# An antibody Fv against a thioredoxin family protein

The target is a thioredoxin family protein from Psychroserpens, and the binder is an antibody Fv. All structures and binding effects described here are computed, not measured.

Target sequence: MKKLAILILLIVSVNLSAQTTSQKWLTDYKEAMKVSERLNNPILVFVTNNISGEGNDLLQNQFFNSEEFAKYRSSFVLLKLDTTANPYHNRLAAHYTNSNIIPALVLIDKNGNPIDKALTEINSKNISEFLSFLKTKTKY

Starting design: VH: EVQLVQSGAEVKKPGSSVKVSCKASGYNFTEKILHWVRQAPGQGLEWIGEISPKSGNTKYNQKFKDRATLTVDKSTSTAYMELSSLRSEDTAVYYCARETLRGFQLMFDVWGQGTLVTVSS VL: DIQMTQSPSSVSASVGDRVTITCKASQSIDDLLAWYQQKPGKSPKLLIYKTPYRQSGVPSRFSDSGSGTDFTLTISSLQPEDFATYFCQQSYTDTITFGGGTKVEIK

Computed backbone of the complex, before any changes:
Amino acid sequence: MKKLAILILLIVSVNLSAQTTSQKWLTDYKEAMKVSERLNNPILVFVTNNISGEGNDLLQNQFFNSEEFAKYRSSFVLLKLDTTANPYHNRLAAHYTNSNIIPALVLIDKNGNPIDKALTEINSKNISEFLSFLKTKTKY
Amino acid sequence: EVQLVQSGAEVKKPGSSVKVSCKASGYNFTEKILHWVRQAPGQGLEWIGEISPKSGNTKYNQKFKDRATLTVDKSTSTAYMELSSLRSEDTAVYYCARETLRGFQLMFDVWGQGTLVTVSS
Amino acid sequence: DIQMTQSPSSVSASVGDRVTITCKASQSIDDLLAWYQQKPGKSPKLLIYKTPYRQSGVPSRFSDSGSGTDFTLTISSLQPEDFATYFCQQSYTDTITFGGGTKVEIK
């Protein structure tokens, strides 16, 4: 009884911690790296300059508000990379998008290395394909 | 094995131009930004600029922006640096270098062998 | 542009000596500094970035420290293959800059 209760509490604690962390969009890449290491979850990076536009609207409606993303997001550390925040965010964005195409989505490991390609050509087909790709990296 | 192989040494007259090539192999050429750096004899390293092979987008050190032109040819996985209006102080070894990220830090992990450009009458 | 001031410009040392090289940035670059080694007639080689990270095959006698504006590369016990020129590099801004270099020579 005590050993089973302790095991159940440990399992529940790990799951709650993962959910709480992955629900917040972090803005500090050093913090995202630490959380990614701790949880062993890849980092989903949203590259943005906070300017409204068709690409942002499509991402909002078809990615961020999608039922798929709502299911998958707990498997990722979420990082918002704002290219206007400091000079280094702009350099990181250039590296991840390889063109400064903004907005973009990139999946990266705990060391900042891309896992597959960035989503930089924002349209319904490519958003759907990127969601399918993210599913393969979830624990479902 | 990742390699950057540069074109051979050049001797140029003042006022002319030079175009140095850098052929990449062992990785997907469009995935990594390439940089150009020069080193005058007995001197330190000086960054000229960078180019994204995917988009062709460039950034230049302000010192060189009016004379340097960076281009790529995706079909041959080759980057080019052209420097115009050459002067004797442009005599240097010119390097291409590949950008990488490790722990969210940008650095140059692979360098070409260098191309000596000598500017003399 | 961020100026990187590297000192000393040269140092004469013997095998087994401890060598310290400093690099000072004209403004904060956080911890975004890398060190390169260049042997005569060769291209620069990535050595160390942000401790504890180092390029594969780099001996443990090389270490770095610092953040903000003041950075140090230390070679704890010089070996014959360590006689080279060392450069620091900042990558914090769009314009990448290097220190002037430190030549480590046989005494």

The site comprises a helical stretch from P87 to Y96, the helical residues Y29, K30 and M33, and loops around N98 and N111. Binder residues carry H: or L: for the heavy or light chain, and target residues have no prefix. Numbering is sequential along each chain and follows no antibody scheme.

H:F104R replaces a CDR-H3 phenylalanine that lies against a largely hydrophobic patch including Y29, M33, L92 and Y96. The variant is predicted to bind far worse than the starting design and is dropped. The arginine meets Y29, K30 and Y88 but leaves most of the patch, so lost packing and repulsion from K30 probably both contribute.

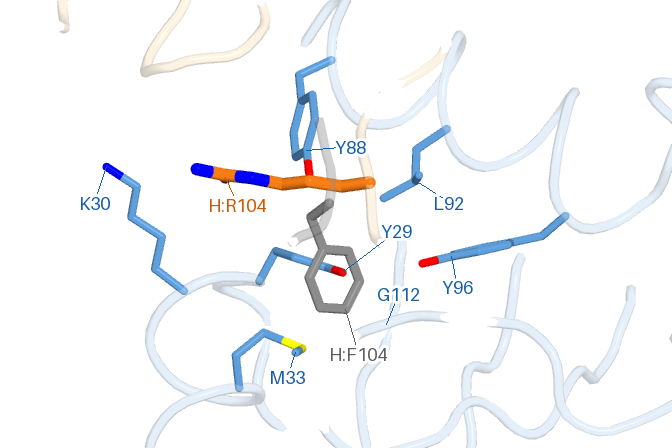
H:F104R near Y29, K30 and M33, with the old side chain gray, the new one orange and target residues blue. Here and below, any dashes link polar atoms that lie close in one sampled model; the discussion ignores those that don't recur across predictions.

H:E31N removes the charge of a CDR-H1 glutamate that only grazes N98. Modelled with the target, the variant seems no different as a binder and is not kept. The asparagine is just as peripheral.

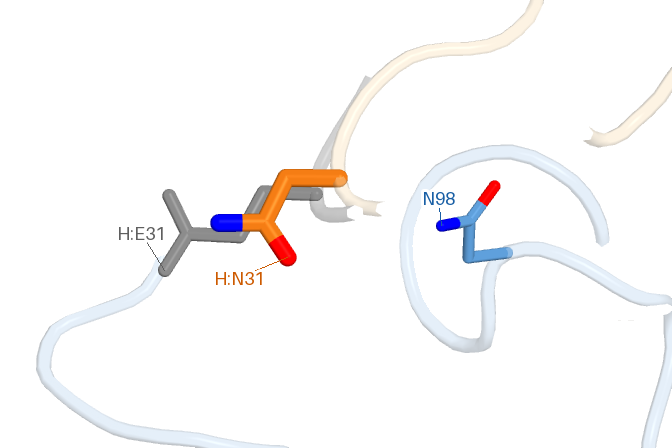
H:E31N beside target N98.

H:R102I exchanges a CDR-H3 arginine that scarcely reaches N111. The predicted change in binding is negligible, and arginine stays. Isoleucine likewise skims N111, while H:I33 loses contact with A94. The charge at H:102 appears to matter little.

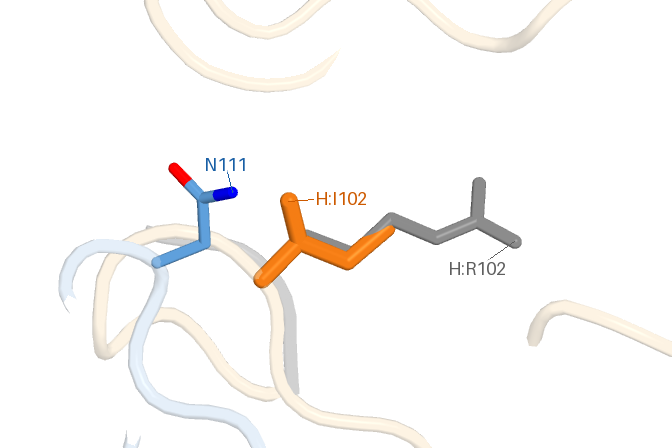
H:R102I beside target N111.

H:E31A cuts the glutamate near N98 back to a methyl group. Following this mutation, computed binding is essentially unaltered, and the starting design stands. Alanine also just brushes N98, suggesting that this side chain contributes little.

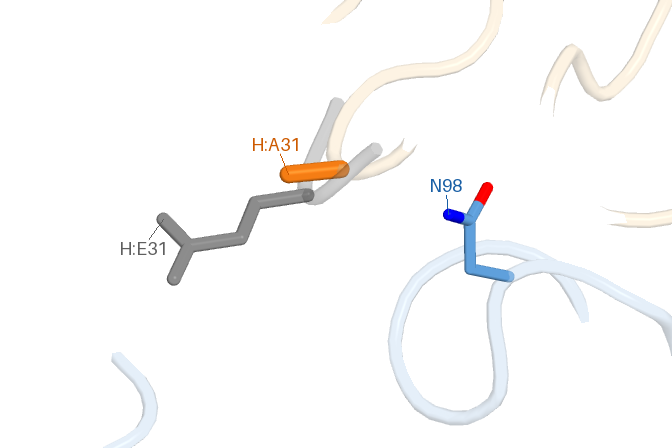
H:E31A beside target N98.

H:L101S puts a small polar residue in place of a CDR-H3 leucine resting on L92, H95 and Y96. The predicted association is stronger than in the starting design, making this the best design so far. Serine retains contact with H95 and Y96 and hydrogen-bonds to the G112 backbone, so a hydroxyl may suit this loop edge better. Neighbors shift too: H:L106 reaches L92, and R91 gains a bond to the L:S91 backbone while losing those to H:E50 and L:D94.

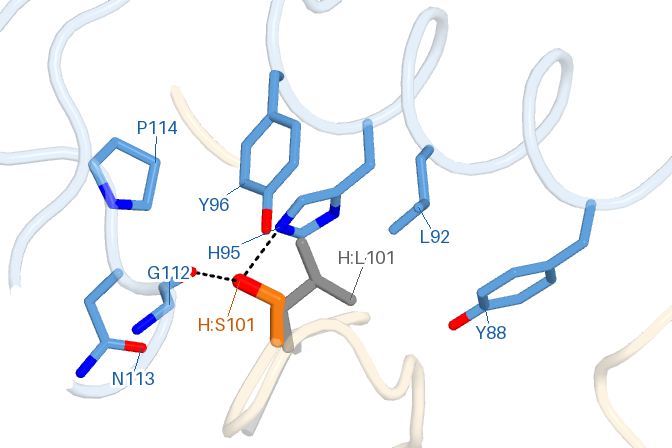
H:L101S among target L92, H95, Y96 and G112.

H:T30L alters a CDR-H1 residue whose backbone hydrogen-bonds to N98. Predicted affinity holds level with the best design so far, which keeps threonine. The bond persists, as is reasonable for a main-chain interaction.

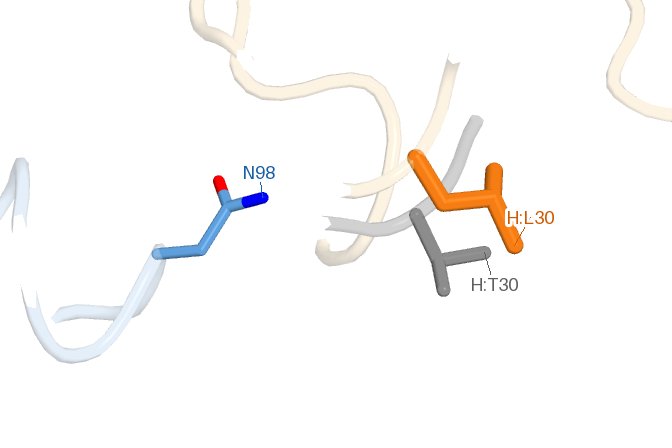
H:T30L beside target N98.

H:E99Y replaces a CDR-H3 glutamate that forms a salt bridge with R91 and a hydrogen bond with H95. The variant is predicted to bind worse and is dropped. Tyrosine hardly engages either partner. R91 regains bonds to H:E50 and the light-chain backbone, but these apparently fail to compensate.

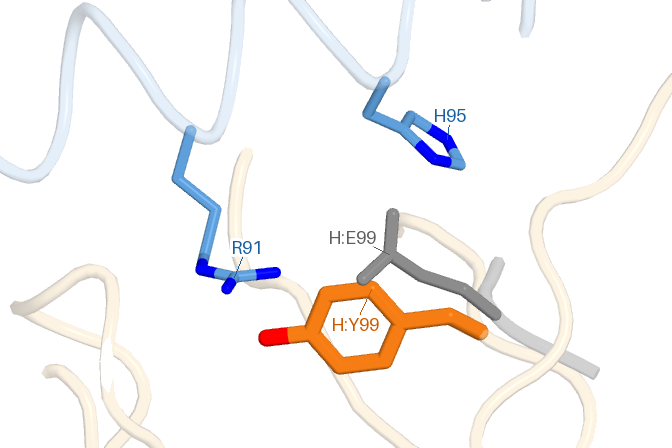
H:E99Y near target R91 and H95.

L:T93Y enlarges a CDR-L3 residue now only in marginal contact with P87 and R91. In the modelled complex it seems an equivalent binder, and it is set aside. The ring settles against P87 and H:I33 regains A94, showing that added contacts need not bring a predicted gain.

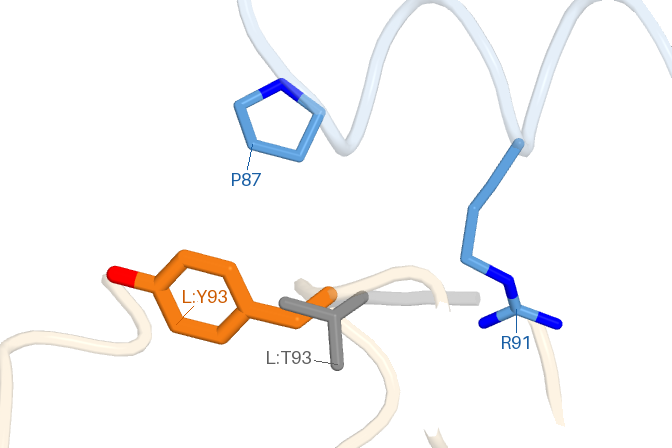
L:T93Y near target P87 and R91.

H:F104L substitutes an aliphatic side chain for the ring lying against Y29, M33, L92, Y96 and their neighbors. No appreciable change in binding is predicted, and phenylalanine stays. Leucine touches Y29, M33, Y96 and I108 and preserves the backbone hydrogen bond to Y88, so aromaticity seems dispensable.

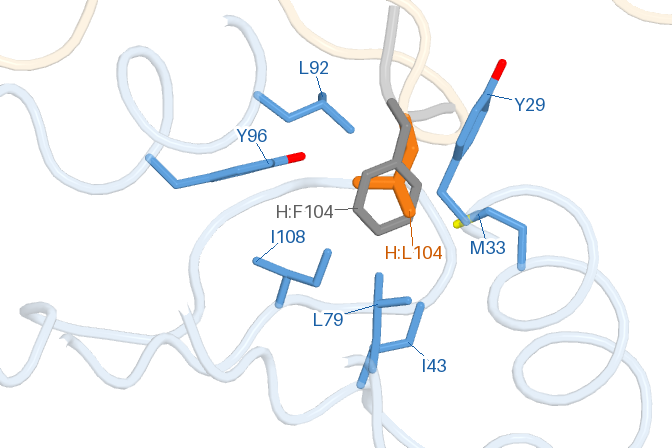
H:F104L among target Y29, M33, Y96 and I108.

H:F104K swaps the same phenylalanine, on the same patch, for lysine. Following this mutation, predicted binding is greatly reduced, and the variant is dropped. Its pose is too uncertain for contacts to be read. A positive charge on a hydrophobic surface near K30 is a plausible cause, as with arginine.

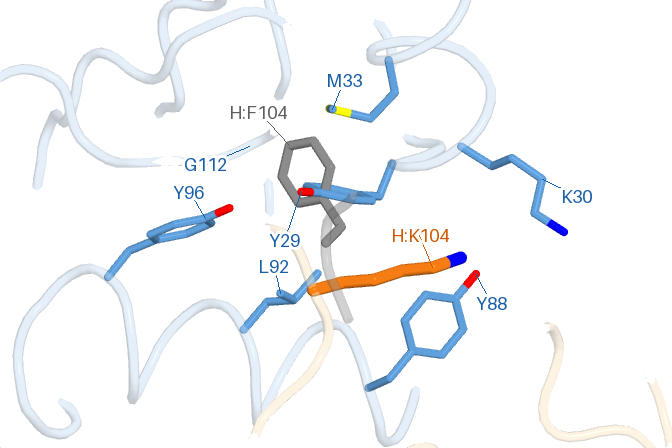
H:F104K with target Y29, K30, M33 and Y88.

H:N57Y changes a CDR-H2 asparagine that now merely skirts S99 and N100. The modelled association is stronger than in the best design so far, and the mutation joins H:L101S. Tyrosine lies against A94 and N100, perhaps spanning a gap that asparagine cannot. Other shifts may help: H:E50 recovers its salt bridge with R91 and H:S55 bonds to the N98 backbone, although H:L106 loses its packing against Y88.

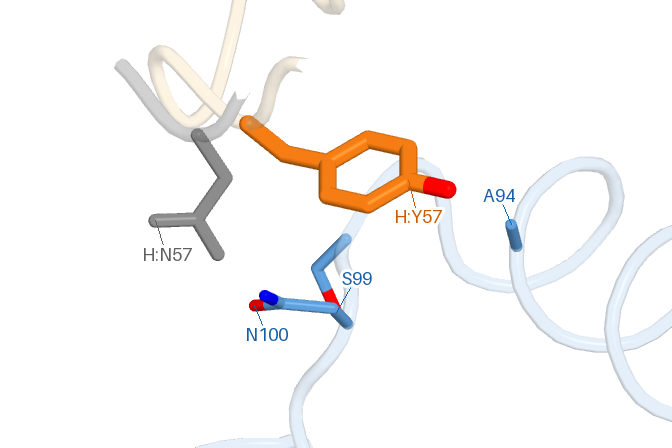
H:N57Y near target A94, S99 and N100.

L:L32F places an aromatic ring where a CDR-L1 leucine leans on Y88. As a result, predicted affinity decreases, and leucine stays. Phenylalanine touches Y29 and K30 as well as Y88. Crowding is possible, but the contacts alone do not explain the loss.

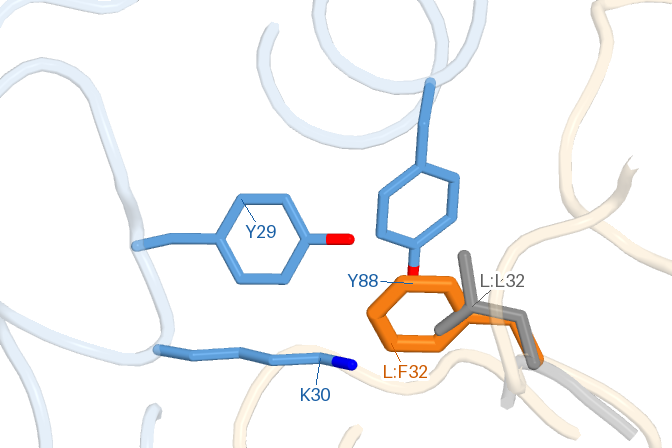
L:L32F near target Y29, K30 and Y88.

H:S101A + H:F104R + L:D30S + L:Y92W alters both chains. In the best design so far, the serine bonds to H95, the phenylalanine covers Y29, K30 and M33, the aspartate pairs with K30, and the tyrosine rests on P87 and Y88. The variant is predicted to bind far worse and is dropped. Alanine loses the H95 hydrogen bond, and tryptophan keeps Y88 but not P87. K30 loses its salt bridge and again faces an arginine. H:F104R is the leading suspect given its earlier result, though the others may share the cost.

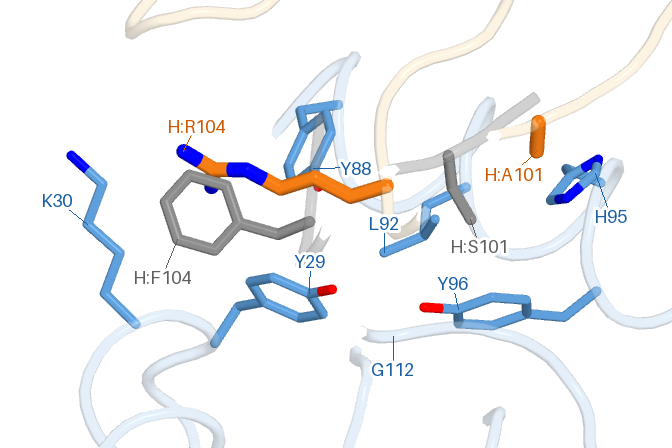
H:F104R and H:S101A among target Y29, K30, Y88 and H95.

H:E31D + H:F104I + L:L32V + L:I96V changes, respectively, the residue grazing N98, the ring on the Y29 patch, and side chains touching Y88 and R91. Modelled with the target, it seems about as good a binder and is not adopted. H:I104 preserves the ring's contacts and L:V32 still meets Y88, while L:V96 largely withdraws from R91 and H:D31 remains peripheral. Conserved chemistry probably explains the tolerance, although opposing effects could cancel.

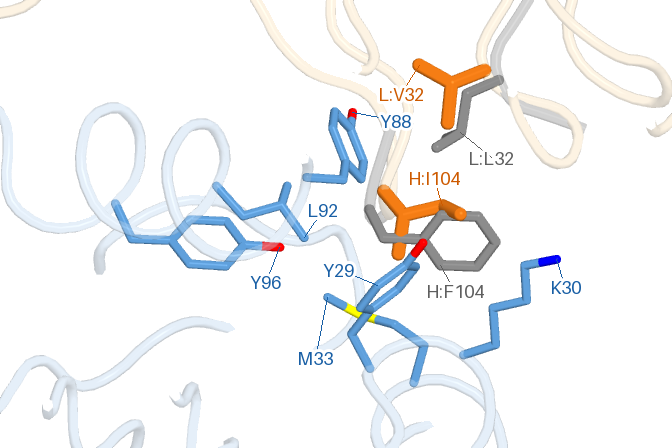
H:F104I and L:L32V among target Y29, K30, M33 and Y88.

H:T30S removes a methyl group from the threonine whose backbone bonds to N98. The computed change in binding is negligible, and threonine stays. The bond survives again, apparently indifferent to the side chain.

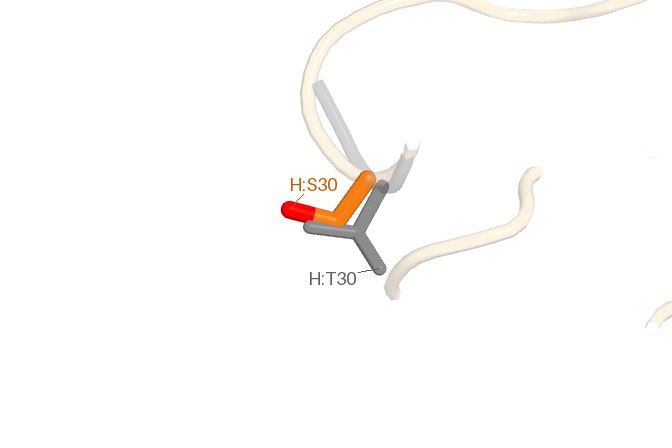
H:T30S, with no target residue close enough to be drawn.

H:I33W + H:E99M + H:T100V + L:L32I replaces an isoleucine loosely facing A94, H95 and N98, the glutamate bonded to R91 and H95, a threonine brushing H95, and the leucine on Y88. Following these mutations, predicted binding is enhanced, and all are kept. Tryptophan covers A94, H95 and N98 and hydrogen-bonds to N98 and the H95 backbone. Methionine rests on H95 without the glutamate's polar bonds, valine makes no lasting contact, and L:I32 retains Y88. The tryptophan's contacts may outweigh the lost salt bridge, especially as H:E50 still pairs with R91, but no variant isolates any of these mutations.

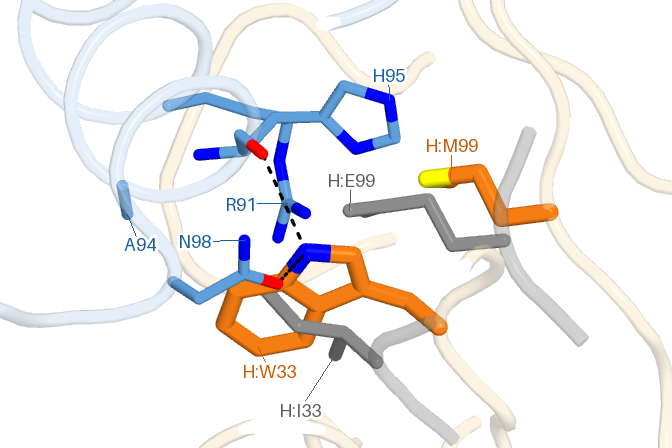
H:I33W and H:E99M among target R91, A94, H95 and N98.

The best design overall is H:I33W + H:N57Y + H:E99M + H:T100V + H:L101S + L:L32I. It is predicted to bind far better than the start, with a confidently modelled interface.

Final design: VH: EVQLVQSGAEVKKPGSSVKVSCKASGYNFTEKWLHWVRQAPGQGLEWIGEISPKSGYTKYNQKFKDRATLTVDKSTSTAYMELSSLRSEDTAVYYCARMVSRGFQLMFDVWGQGTLVTVSS VL: DIQMTQSPSSVSASVGDRVTITCKASQSIDDILAWYQQKPGKSPKLLIYKTPYRQSGVPSRFSDSGSGTDFTLTISSLQPEDFATYFCQQSYTDTITFGGGTKVEIK

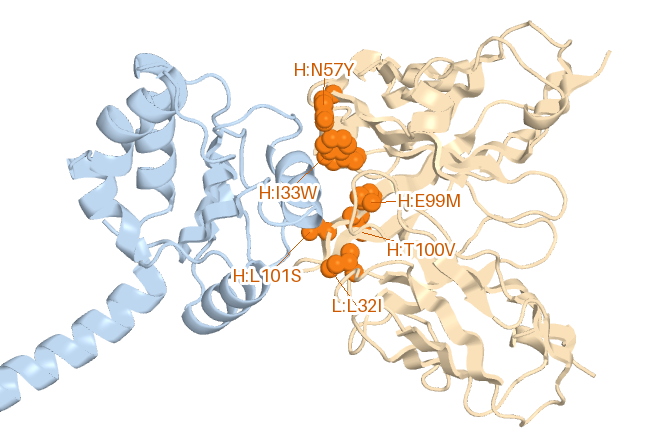
The final complex, with the target pale blue, the binder pale orange and mutated side chains as orange spheres.

For this target, the predictions favor a hydrophobic residue at H:104 against Y29 and M33, whether phenylalanine, leucine or, in the combination tried, isoleucine. They favor a small polar serine at H:101 beside the N111 loop, tyrosine at H:57 along the N98 loop, and an aliphatic residue at L:32 against Y88, which H:L106 and L:Y92 also cover. Tryptophan at H:33 and methionine at H:99, both against H95, are supported only as part of their set. The best model also gives the target's positive charges acidic partners: H:E50 for R91, and L:D30 and L:D31 for K30. The predictions disfavor a positive charge at H:104 above all, and also tyrosine at H:99 and phenylalanine at L:32, while the mutations tried at H:30, H:31, H:102 and L:93 make little difference.